# Shaping an antibody interface on a PepSY domain protein

An exposed glutamate stood out on one strand of the target, a PepSY domain-containing protein from Thermotogota. In the starting model, a heavy-chain loop of an antibody Fv held it with hydrogen bonds, despite placing a glutamate of its own close by.

Target sequence: MLLLLALMSTYSLSLVREASIVLHLRLENTLKYITVESALKVLAFSRDHQKPVELELNGYLLKTYKDGNKWYIKIEKDGIREIYSE

Starting design: VH: EVQLLESGGGLVQPGGSLRLSCAASGFPFSLSYMSWVRQAPGKGLEWVSSISAIEGRTYYADSVKGRFTISRDNSKNTLYLQMNSLRAEDTAVYYCARLRGLGIFIDDLEAVWGQGTTVTVSS VL: QAVLTQPASLSASPGASASLTCTLRSGNDIGEDDVYWYQQKPGSPPQYLLRYQSDEYKQQGSGVPSRFSGSKDASANAGILLISGLQSEDEADYYCMILLSFRAVFGGGTKLTVL

Computed backbone of the complex, before any changes:
Amino acid sequence: MLLLLALMSTYSLSLVREASIVLHLRLENTLKYITVESALKVLAFSRDHQKPVELELNGYLLKTYKDGNKWYIKIEKDGIREIYSE
Amino acid sequence: EVQLLESGGGLVQPGGSLRLSCAASGFPFSLSYMSWVRQAPGKGLEWVSSISAIEGRTYYADSVKGRFTISRDNSKNTLYLQMNSLRAEDTAVYYCARLRGLGIFIDDLEAVWGQGTTVTVSS
Amino acid sequence: QAVLTQPASLSASPGASASLTCTLRSGNDIGEDDVYWYQQKPGSPPQYLLRYQSDEYKQQGSGVPSRFSGSKDASANAGILLISGLQSEDEADYYCMILLSFRAVFGGGTKLTVL
Repeated sequence: MLLLLALMSTYSLSLVREASIVLHLRLENTLKYITVESALKVLAFSRDHQKPVELELNGYLLKTYKDGNKWYIKIEKDGIREIYSE
Repeated sequence: EVQLLESGGGLVQPGGSLRLSCAASGFPFSLSYMSWVRQAPGKGLEWVSSISAIEGRTYYADSVKGRFTISRDNSKNTLYLQMNSLRAEDTAVYYCARLRGLGIFIDDLEAVWGQGTTVTVSS
Repeated sequence: QAVLTQPASLSASPGASASLTCTLRSGNDIGEDDVYWYQQKPGSPPQYLLRYQSDEYKQQGSGVPSRFSGSKDASANAGILLISGLQSEDEADYYCMILLSFRAVFGGGTKLTVL
């Protein structure tokens, strides 16, 4: 992405900063969506093979574990945690 | 045999710098989450910093953020801690540790600690 | 921020059992965390004892006697290290730990005395 070099005025710098914030938020949301979608597949893998998995994806820790007769996956980044089960 | 061996500790004045090294062997270092943990004299364990395996992301305790830098060289199976702007409260034994026992292809590696290296920050 | 609280000291007789608690305050449910336990003797580095998530997902450290075991007390939001058949060599400091993503939180440690 070529950031608006032709608009290197004070107003243009403000617009570049705002655009960068919006792009960053969109990327984070997309990466989270992909991570959750992948995590549901990892959970299914752990259930089907009865094997725990731990991996790093997009800055998230994905960890499966069995508790009782159910499999769970924990997805965690920067103090935010989500648990899914089947 | 799994081993972690720290080096680089010593006596340094406040404001000084040191670089700690940790030589790892006996496990897939490049797939391992690695950490530095310190223990001040007569005190408990304090997590200092971690580096992730796949993405190489770095994490720091608030007490050291901006002053310490964790890094790794997977070709040498070595973990590093660059410590700048040292303060008296940084005086401790510094342990290299693998606190997390899993990688993608290794289901349950147990946690392991090094022997520690002593850092003394004193005028 | 998460805080793990351990009693500063605990005493028990040889042959008895000791139950060391590790209470998670200000944060998540301990049921969602692996609770790691470490033993440290004077002048030595910590040594890994075990990790407990559930009876179905736990790990005993290599060479760690089966008289060491982990559990959780959900009502107290606590991890528990049980040491049965206490021996004099079990006298040590014991630390619990959880991993929050790629950060670690240690408890303050419990000094176990075997009298």

Structures and outcomes alike were computed rather than measured, with each effect judged by comparing modelled interfaces. Each step altered the running best, and its substitutions were carried forward only if the variant outperformed it. Binder residues are labelled heavy or light, and all others belong to the target. Numbering runs sequentially along each chain and follows no antibody scheme.

## CDR-H2 and CDR-L1

Step 1 changed heavy Glu55 to Tyr and light Glu32 to Ser. The heavy glutamate had lain against that target glutamate, Glu56, and hydrogen-bonded to the backbone of Asn58 and Gly59. The light one had formed a salt bridge with Arg81 and touched Ile83. The predicted effect was negative, and no reliable pose emerged. Either set of lost polar contacts could have been responsible.

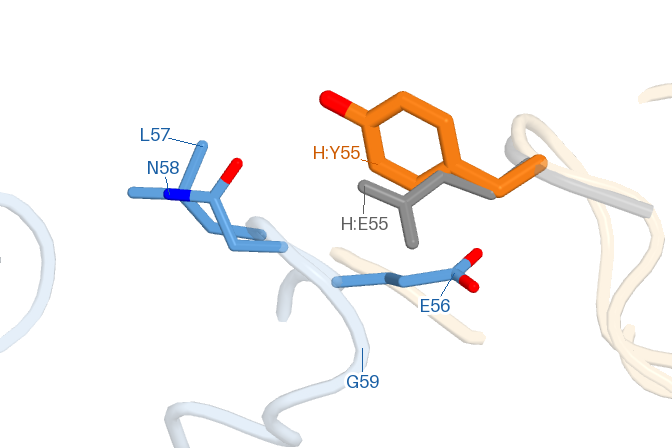
Heavy Glu55 to Tyr is overlaid on the earlier pose, with the old side chain gray, the new one orange and target Glu56 through Gly59 blue. In every panel, a dashed line is a polar contact in that particular model; the discussion ignores those that don't recur across predictions.

In step 2, light Asp33 to Tyr replaced a carboxylate that had bridged target Lys74 and Arg81. The variant underperformed badly in silico and could not be placed with confidence. A bulky, neutral ring was probably a poor partner for these neighbouring positive charges.

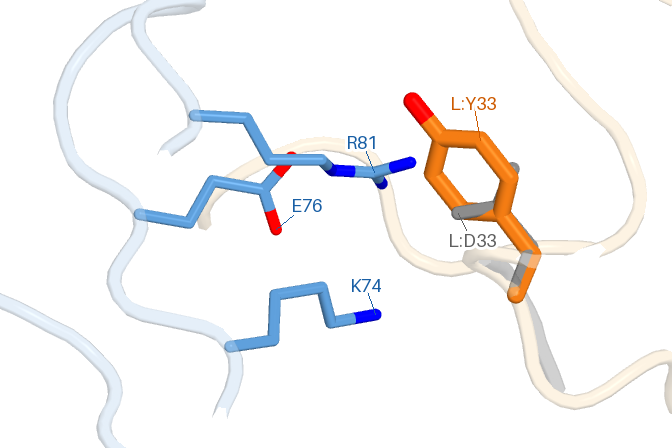
Light Asp33 to Tyr is overlaid on the earlier pose beside target Lys74, Glu76 and Arg81.

## CDR-L2 and CDR-L3

Step 3 combined light Ser54 to Gly with light Leu100 to Gln. The serine had hydrogen-bonded to the backbone of Lys66 and rested against Asp67, while the leucine had only grazed Glu76 and Arg81. The pair underperformed in silico, leaving the pose uncertain. Glycine may have cost a hydrogen bond and loosened the loop, although its effect was not isolated.

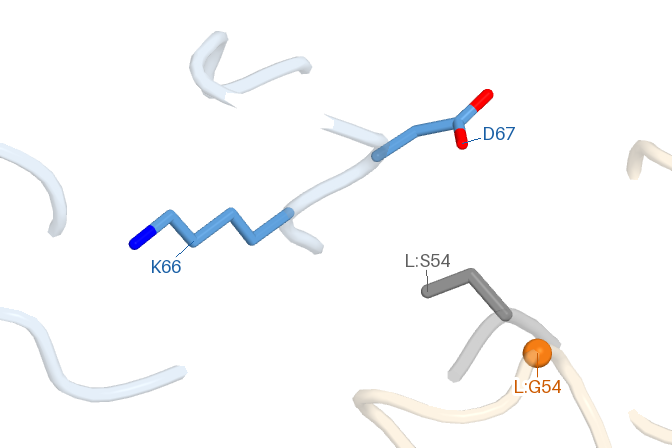
Light Ser54 to Gly is shown with target Lys66 and Asp67.

Step 4 changed light Tyr57 to Phe and light Phe102 to His. The tyrosine had contacted Pro52, Lys63 and Tyr65, and the phenylalanine Glu56, Tyr60 and Leu61. The predicted effect was positive, and both substitutions entered the running best. Light Phe57 kept the same neighbours, while light His102 touched Leu61 and added a hydrogen bond to the backbone of Gly59. Elsewhere, heavy Ile106 gained contact with Val53 and Lys63, and heavy Asp107 lost its salt bridge to Lys51. The new hydrogen bond plausibly helped, but neither substitution was tested alone.

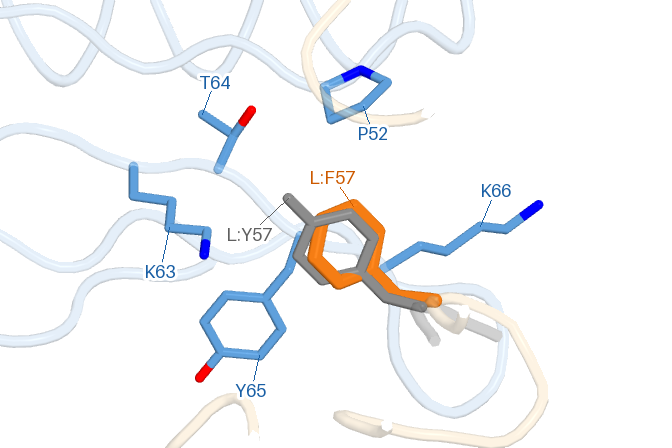
Light Tyr57 to Phe appears among target Pro52, Lys63, Tyr65 and Lys66.

## The acidic strand and its neighbouring loops

Step 5 changed heavy Gly103 to Leu in CDR-H3, where the glycine had made a backbone-to-backbone hydrogen bond with Glu54. This variant underperformed in silico. The bond survived and light Asp33 gained a salt bridge to Lys74, but heavy Ile106 lost contact with Val53 and Lys63. The added side chain may have disturbed the seating of the loop.

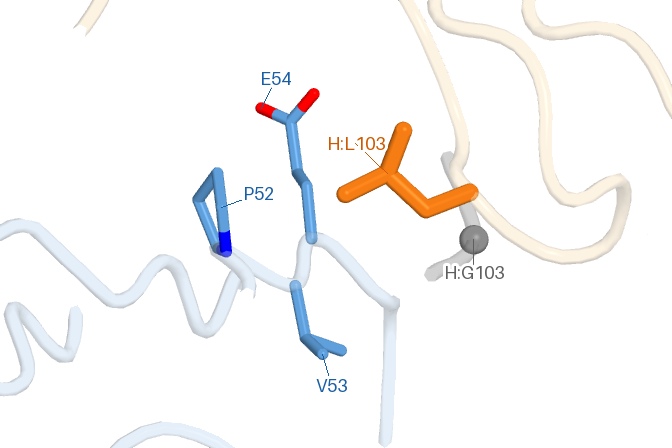
Heavy Gly103 to Leu is shown beside target Pro52, Val53 and Glu54.

Step 6 paired heavy Glu55 to Asp with light Ser101 to Leu. The glutamate had reached the backbone of Asn58 and Gly59, and the serine had hydrogen-bonded with Glu76 and the backbone of Asp78. The predicted effect was strongly negative, with no dependable model of the complex. Aspartate may have been too short, or leucine too large for its polar surroundings.

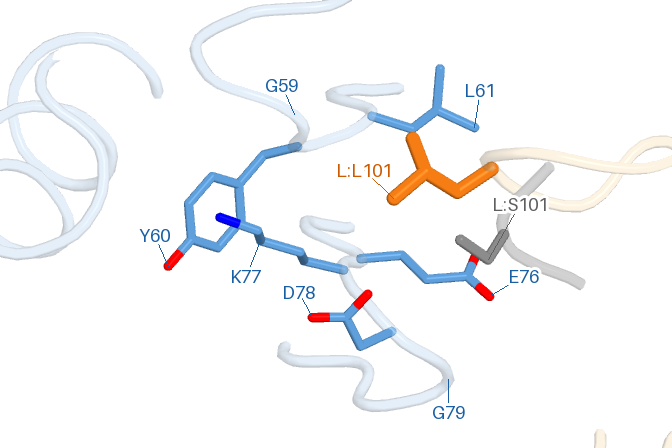
Light Ser101 to Leu is shown near target Leu61 and Glu76 through Gly79.

In step 7, heavy Ser52 to Lys accompanied heavy Ile106 to Leu. The serine had hydrogen-bonded to target Glu56, and the isoleucine had nestled among Pro52, Val53, Glu54 and Lys63. The variant underperformed by a wide margin in silico, and its placement was unresolved. Lysine suited the nearby charge but may not have fitted, while leucine's different branching could have spoiled the packing.

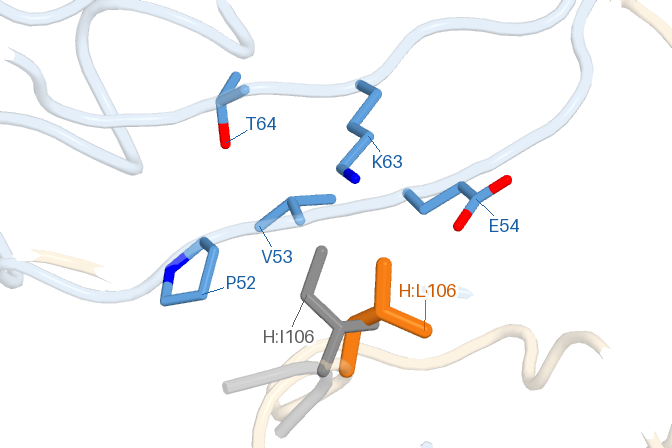
Heavy Ile106 to Leu appears with target Pro52, Val53, Glu54 and Lys63.

## Charged and polar contacts across the site

Step 8 changed light Ser54 to Tyr and light Glu56 to Arg. These residues had hydrogen-bonded to the backbone of Lys66 and Gly68, respectively, with the glutamate close to the like charge of Asp67. The predicted effect was large and negative, and no trustworthy pose was found. Any benefit from reversing the charge was presumably outweighed by added bulk or lost backbone contacts.

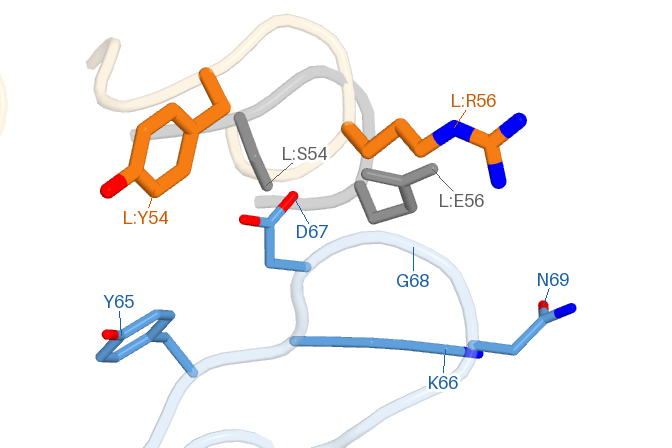
Light Ser54 to Tyr and light Glu56 to Arg are shown along target Tyr65 through Asn69.

Step 9 combined heavy Arg100 to Ser with light Glu32 to Ser. The arginine had formed a salt bridge with Glu54 and leaned on Leu61, while the glutamate had paired with Arg81. The variant underperformed severely in silico and gave no clear pose. Removing charge pairs from both chains was a likely cause, though their shares could not be separated.

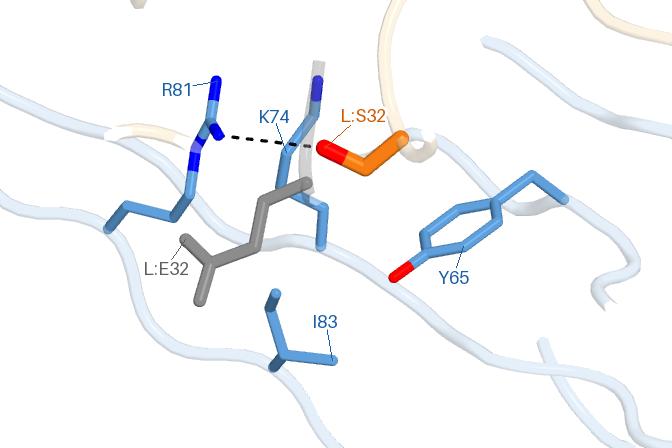
Light Glu32 to Ser is shown with target Tyr65, Lys74, Arg81 and Ile83.

Step 10 made one substitution, light Ser101 to Val, at the serine that had bonded with Glu76 and the backbone of Asp78. Its predicted effect was strongly negative, and the new contacts could not be established. Together with step 6, this suggested that the position needed a small, polar side chain.

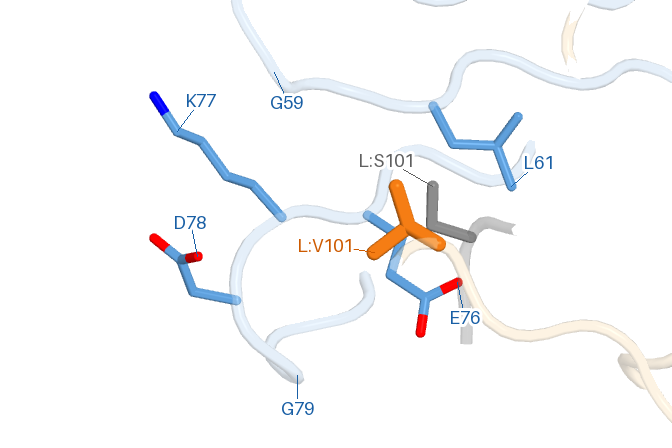
Light Ser101 to Val appears near target Gly59, Leu61 and Glu76 through Gly79.

Step 11 changed heavy Ala53 to Tyr and light Gln53 to Val. The alanine had only brushed target Glu56, whereas the glutamine had lain against Tyr65. In silico, the pair underperformed greatly, with no convincing arrangement of the complex. Tyrosine may have crowded CDR-H2, or the short, branched valine may have fitted poorly against Tyr65.

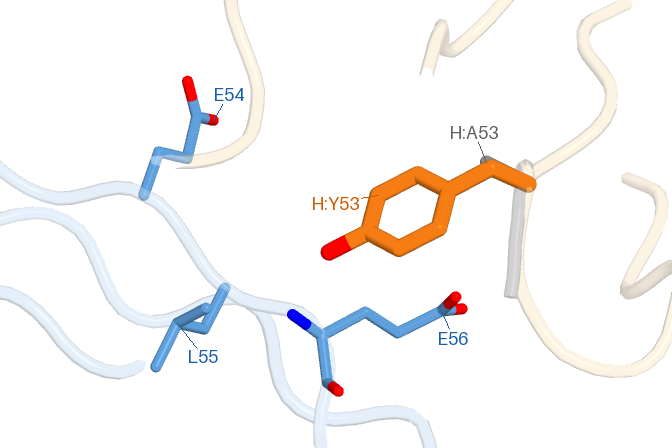
Heavy Ala53 to Tyr is overlaid on the earlier pose beside target Glu54, Leu55 and Glu56.

In step 12, light Leu100 to Ala shortened a side chain at the fringe of Glu76 and Arg81. The predicted effect was negative. Alanine still grazed Glu76, and heavy Tyr59 gained a hydrogen bond to target Glu56, but light Ser54 lost its contacts with Lys66 and Asp67. The leucine may have supported the light-chain loops despite making little direct contact.

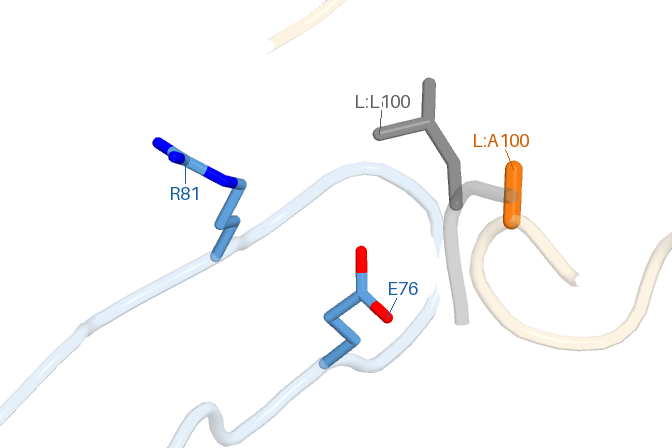
Light Leu100 to Ala is shown with target Glu76 and Arg81.

Step 13 changed heavy Arg57 to Tyr and heavy Arg100 to Gly. The first arginine had rested on Gly59, and the second had paired with Glu54 and touched Leu61. The variant underperformed markedly in silico, and its pose remained in doubt. As in step 9, losing the positive partner of Glu54 was a plausible but unisolated cause.

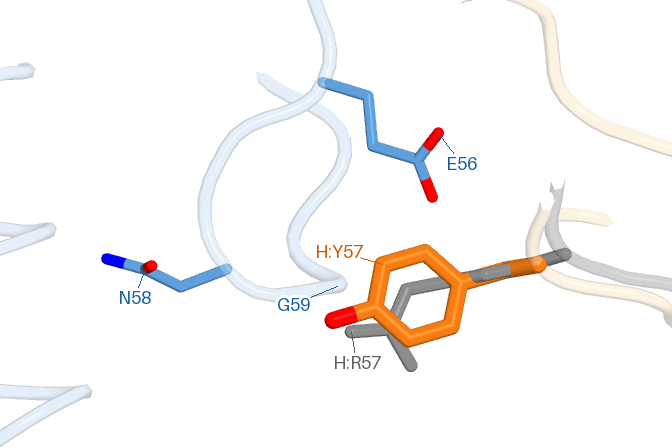
Heavy Arg57 to Tyr appears beside target Glu56, Asn58 and Gly59.

## Around target Leu61, Lys63 and Tyr65

Step 14 combined heavy Leu102 to Phe with light Phe57 to Asp. The leucine had touched Glu54 and Leu55, and the phenylalanine Pro52, Lys63 and Tyr65. The variant outperformed the running best in silico, and both substitutions were kept. Heavy Phe102 lay against Glu54 and Leu61, while light Asp57 retained Pro52 and Tyr65 and hydrogen-bonded to the backbone of Lys66. Heavy Tyr59 also gained a hydrogen bond to target Glu56, and light Asp33 a salt bridge to Lys74. Either substitution could have driven the gain, but a ring was evidently dispensable at light position 57.

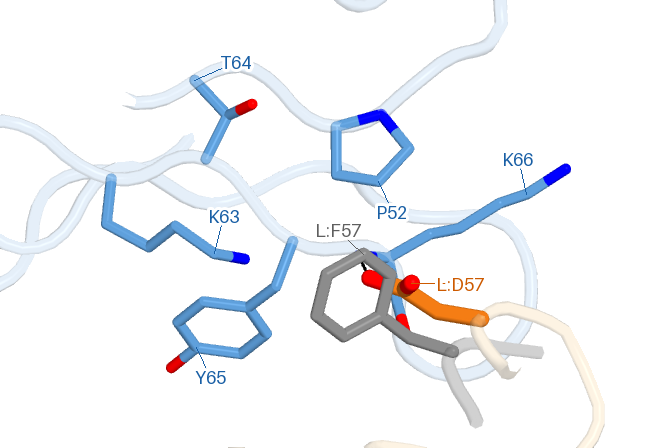
Light Phe57 to Asp is shown among target Pro52, Lys63, Tyr65 and Lys66.

Step 15 changed light Asp34 to Leu and light Gln53 to Tyr. The aspartate had formed a salt bridge with Lys63, and the glutamine had contacted Tyr65. The predicted effect was strongly negative, and the binder could not be positioned reliably. Leucine could not balance the lysine's charge, and the new ring may also have crowded Tyr65.

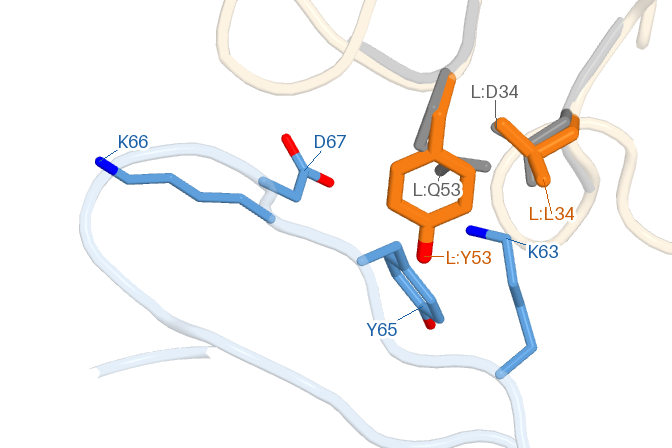
Light Asp34 to Leu and light Gln53 to Tyr are overlaid on the earlier pose near target Lys63 and Tyr65.

In step 16, heavy Phe105 to Ile came with light Asp34 to Thr. The phenylalanine had packed against helical Phe45 and His49, as well as Lys51 and Val53, and the aspartate had paired with Lys63. The combination underperformed in silico. Isoleucine only skimmed Leu3 and Phe45, threonine scarcely reached Lys63, and heavy Ile106 lost contact with Pro52, Val53 and Glu54. Both poorer packing and the missing salt bridge may have contributed.

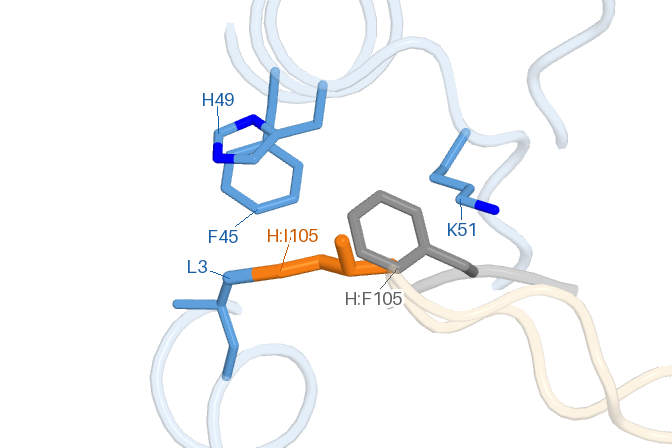
Heavy Phe105 to Ile is shown near target Leu3, Phe45, His49 and Lys51, with the old binder laid onto the new pose.

Step 17 changed light Gly31 to Ser, at a CDR-L1 position in marginal contact with Tyr65. The predicted effect was positive, and the serine joined the running best. It too hardly touched Tyr65. Light Arg51 no longer lay near the like charge of Lys63, and light Asp57 lost contact with Tyr65. The serine's own contacts did not explain the gain, though relief of repulsion may have played a part.

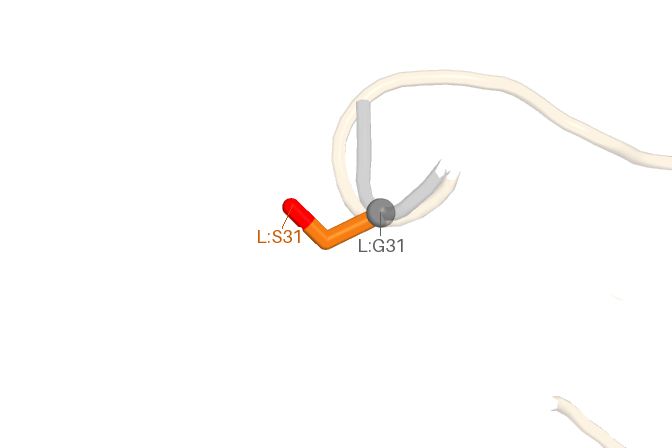
Light Gly31 to Ser is shown with no target residue close enough to be drawn.

Step 18 changed light Gln53 to Leu and light His102 to Leu. The glutamine had rested on Tyr65, while the histidine had touched target Glu56 and Leu61 and bonded to the backbone of Gly59. The variant underperformed by a large margin in silico. Both leucines kept the packing partners, but the Gly59 bond disappeared and light Asp57 lost its hold on Lys66. New contacts with Lys77, Gly79 and Arg81 apparently did not compensate.

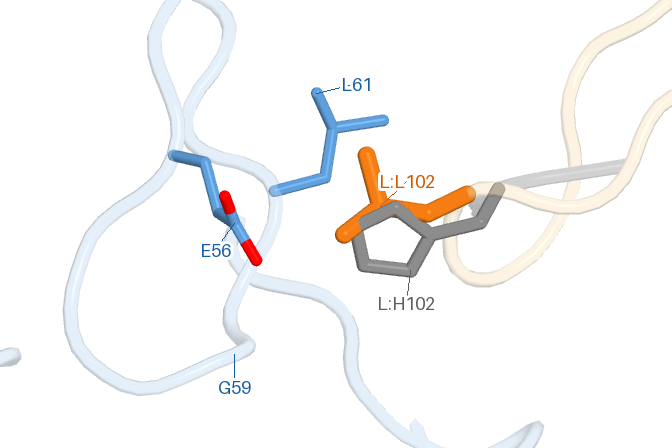
Light His102 to Leu appears with target Glu56, Gly59 and Leu61.

## The whole interface

The best design came from step 17 and far outperformed the start in silico, with a confidently modelled interface. It differed from the start by heavy Leu102 to Phe, light Gly31 to Ser, light Tyr57 to Asp and light Phe102 to His.

Final design: VH: EVQLLESGGGLVQPGGSLRLSCAASGFPFSLSYMSWVRQAPGKGLEWVSSISAIEGRTYYADSVKGRFTISRDNSKNTLYLQMNSLRAEDTAVYYCARLRGFGIFIDDLEAVWGQGTTVTVSS VL: QAVLTQPASLSASPGASASLTCTLRSGNDISEDDVYWYQQKPGSPPQYLLRYQSDEDKQQGSGVPSRFSGSKDASANAGILLISGLQSEDEADYYCMILLSHRAVFGGGTKLTVL

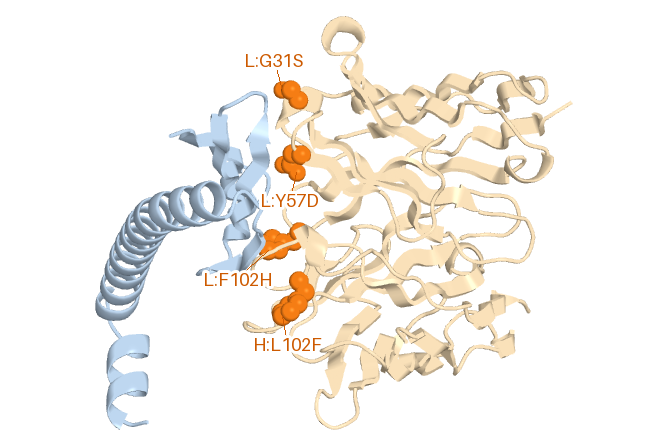
The final complex is shown with the target pale blue, the binder pale orange and the side chains that differ from the start as orange spheres.

The predictions favored a binder that matched the target's charges. Light Glu32, Asp33 and Asp34 supplied acidic partners for target Arg81, Lys74 and Lys63, while heavy Arg100 met Glu54. Of these, only light Asp33 was tested alone. The preferred packing came from aromatic heavy Phe105 against the helix and branched heavy Ile106 beside Pro52 and Val53, with light Gln53 against Tyr65.

Around the target's exposed backbone, the models favored polar side chains: heavy Glu55 and light His102 near Gly59, and light Ser54, Glu56 and Asp57 along target Lys66 to Gly68. Small residues were preferred at heavy Ser52, heavy Gly103 and light Ser101. Although much of the evidence came from paired substitutions, the predictions argued against neutralizing the salt bridges, enlarging these small residues, trimming light Leu100, or trading hydrogen bonds for hydrophobic bulk.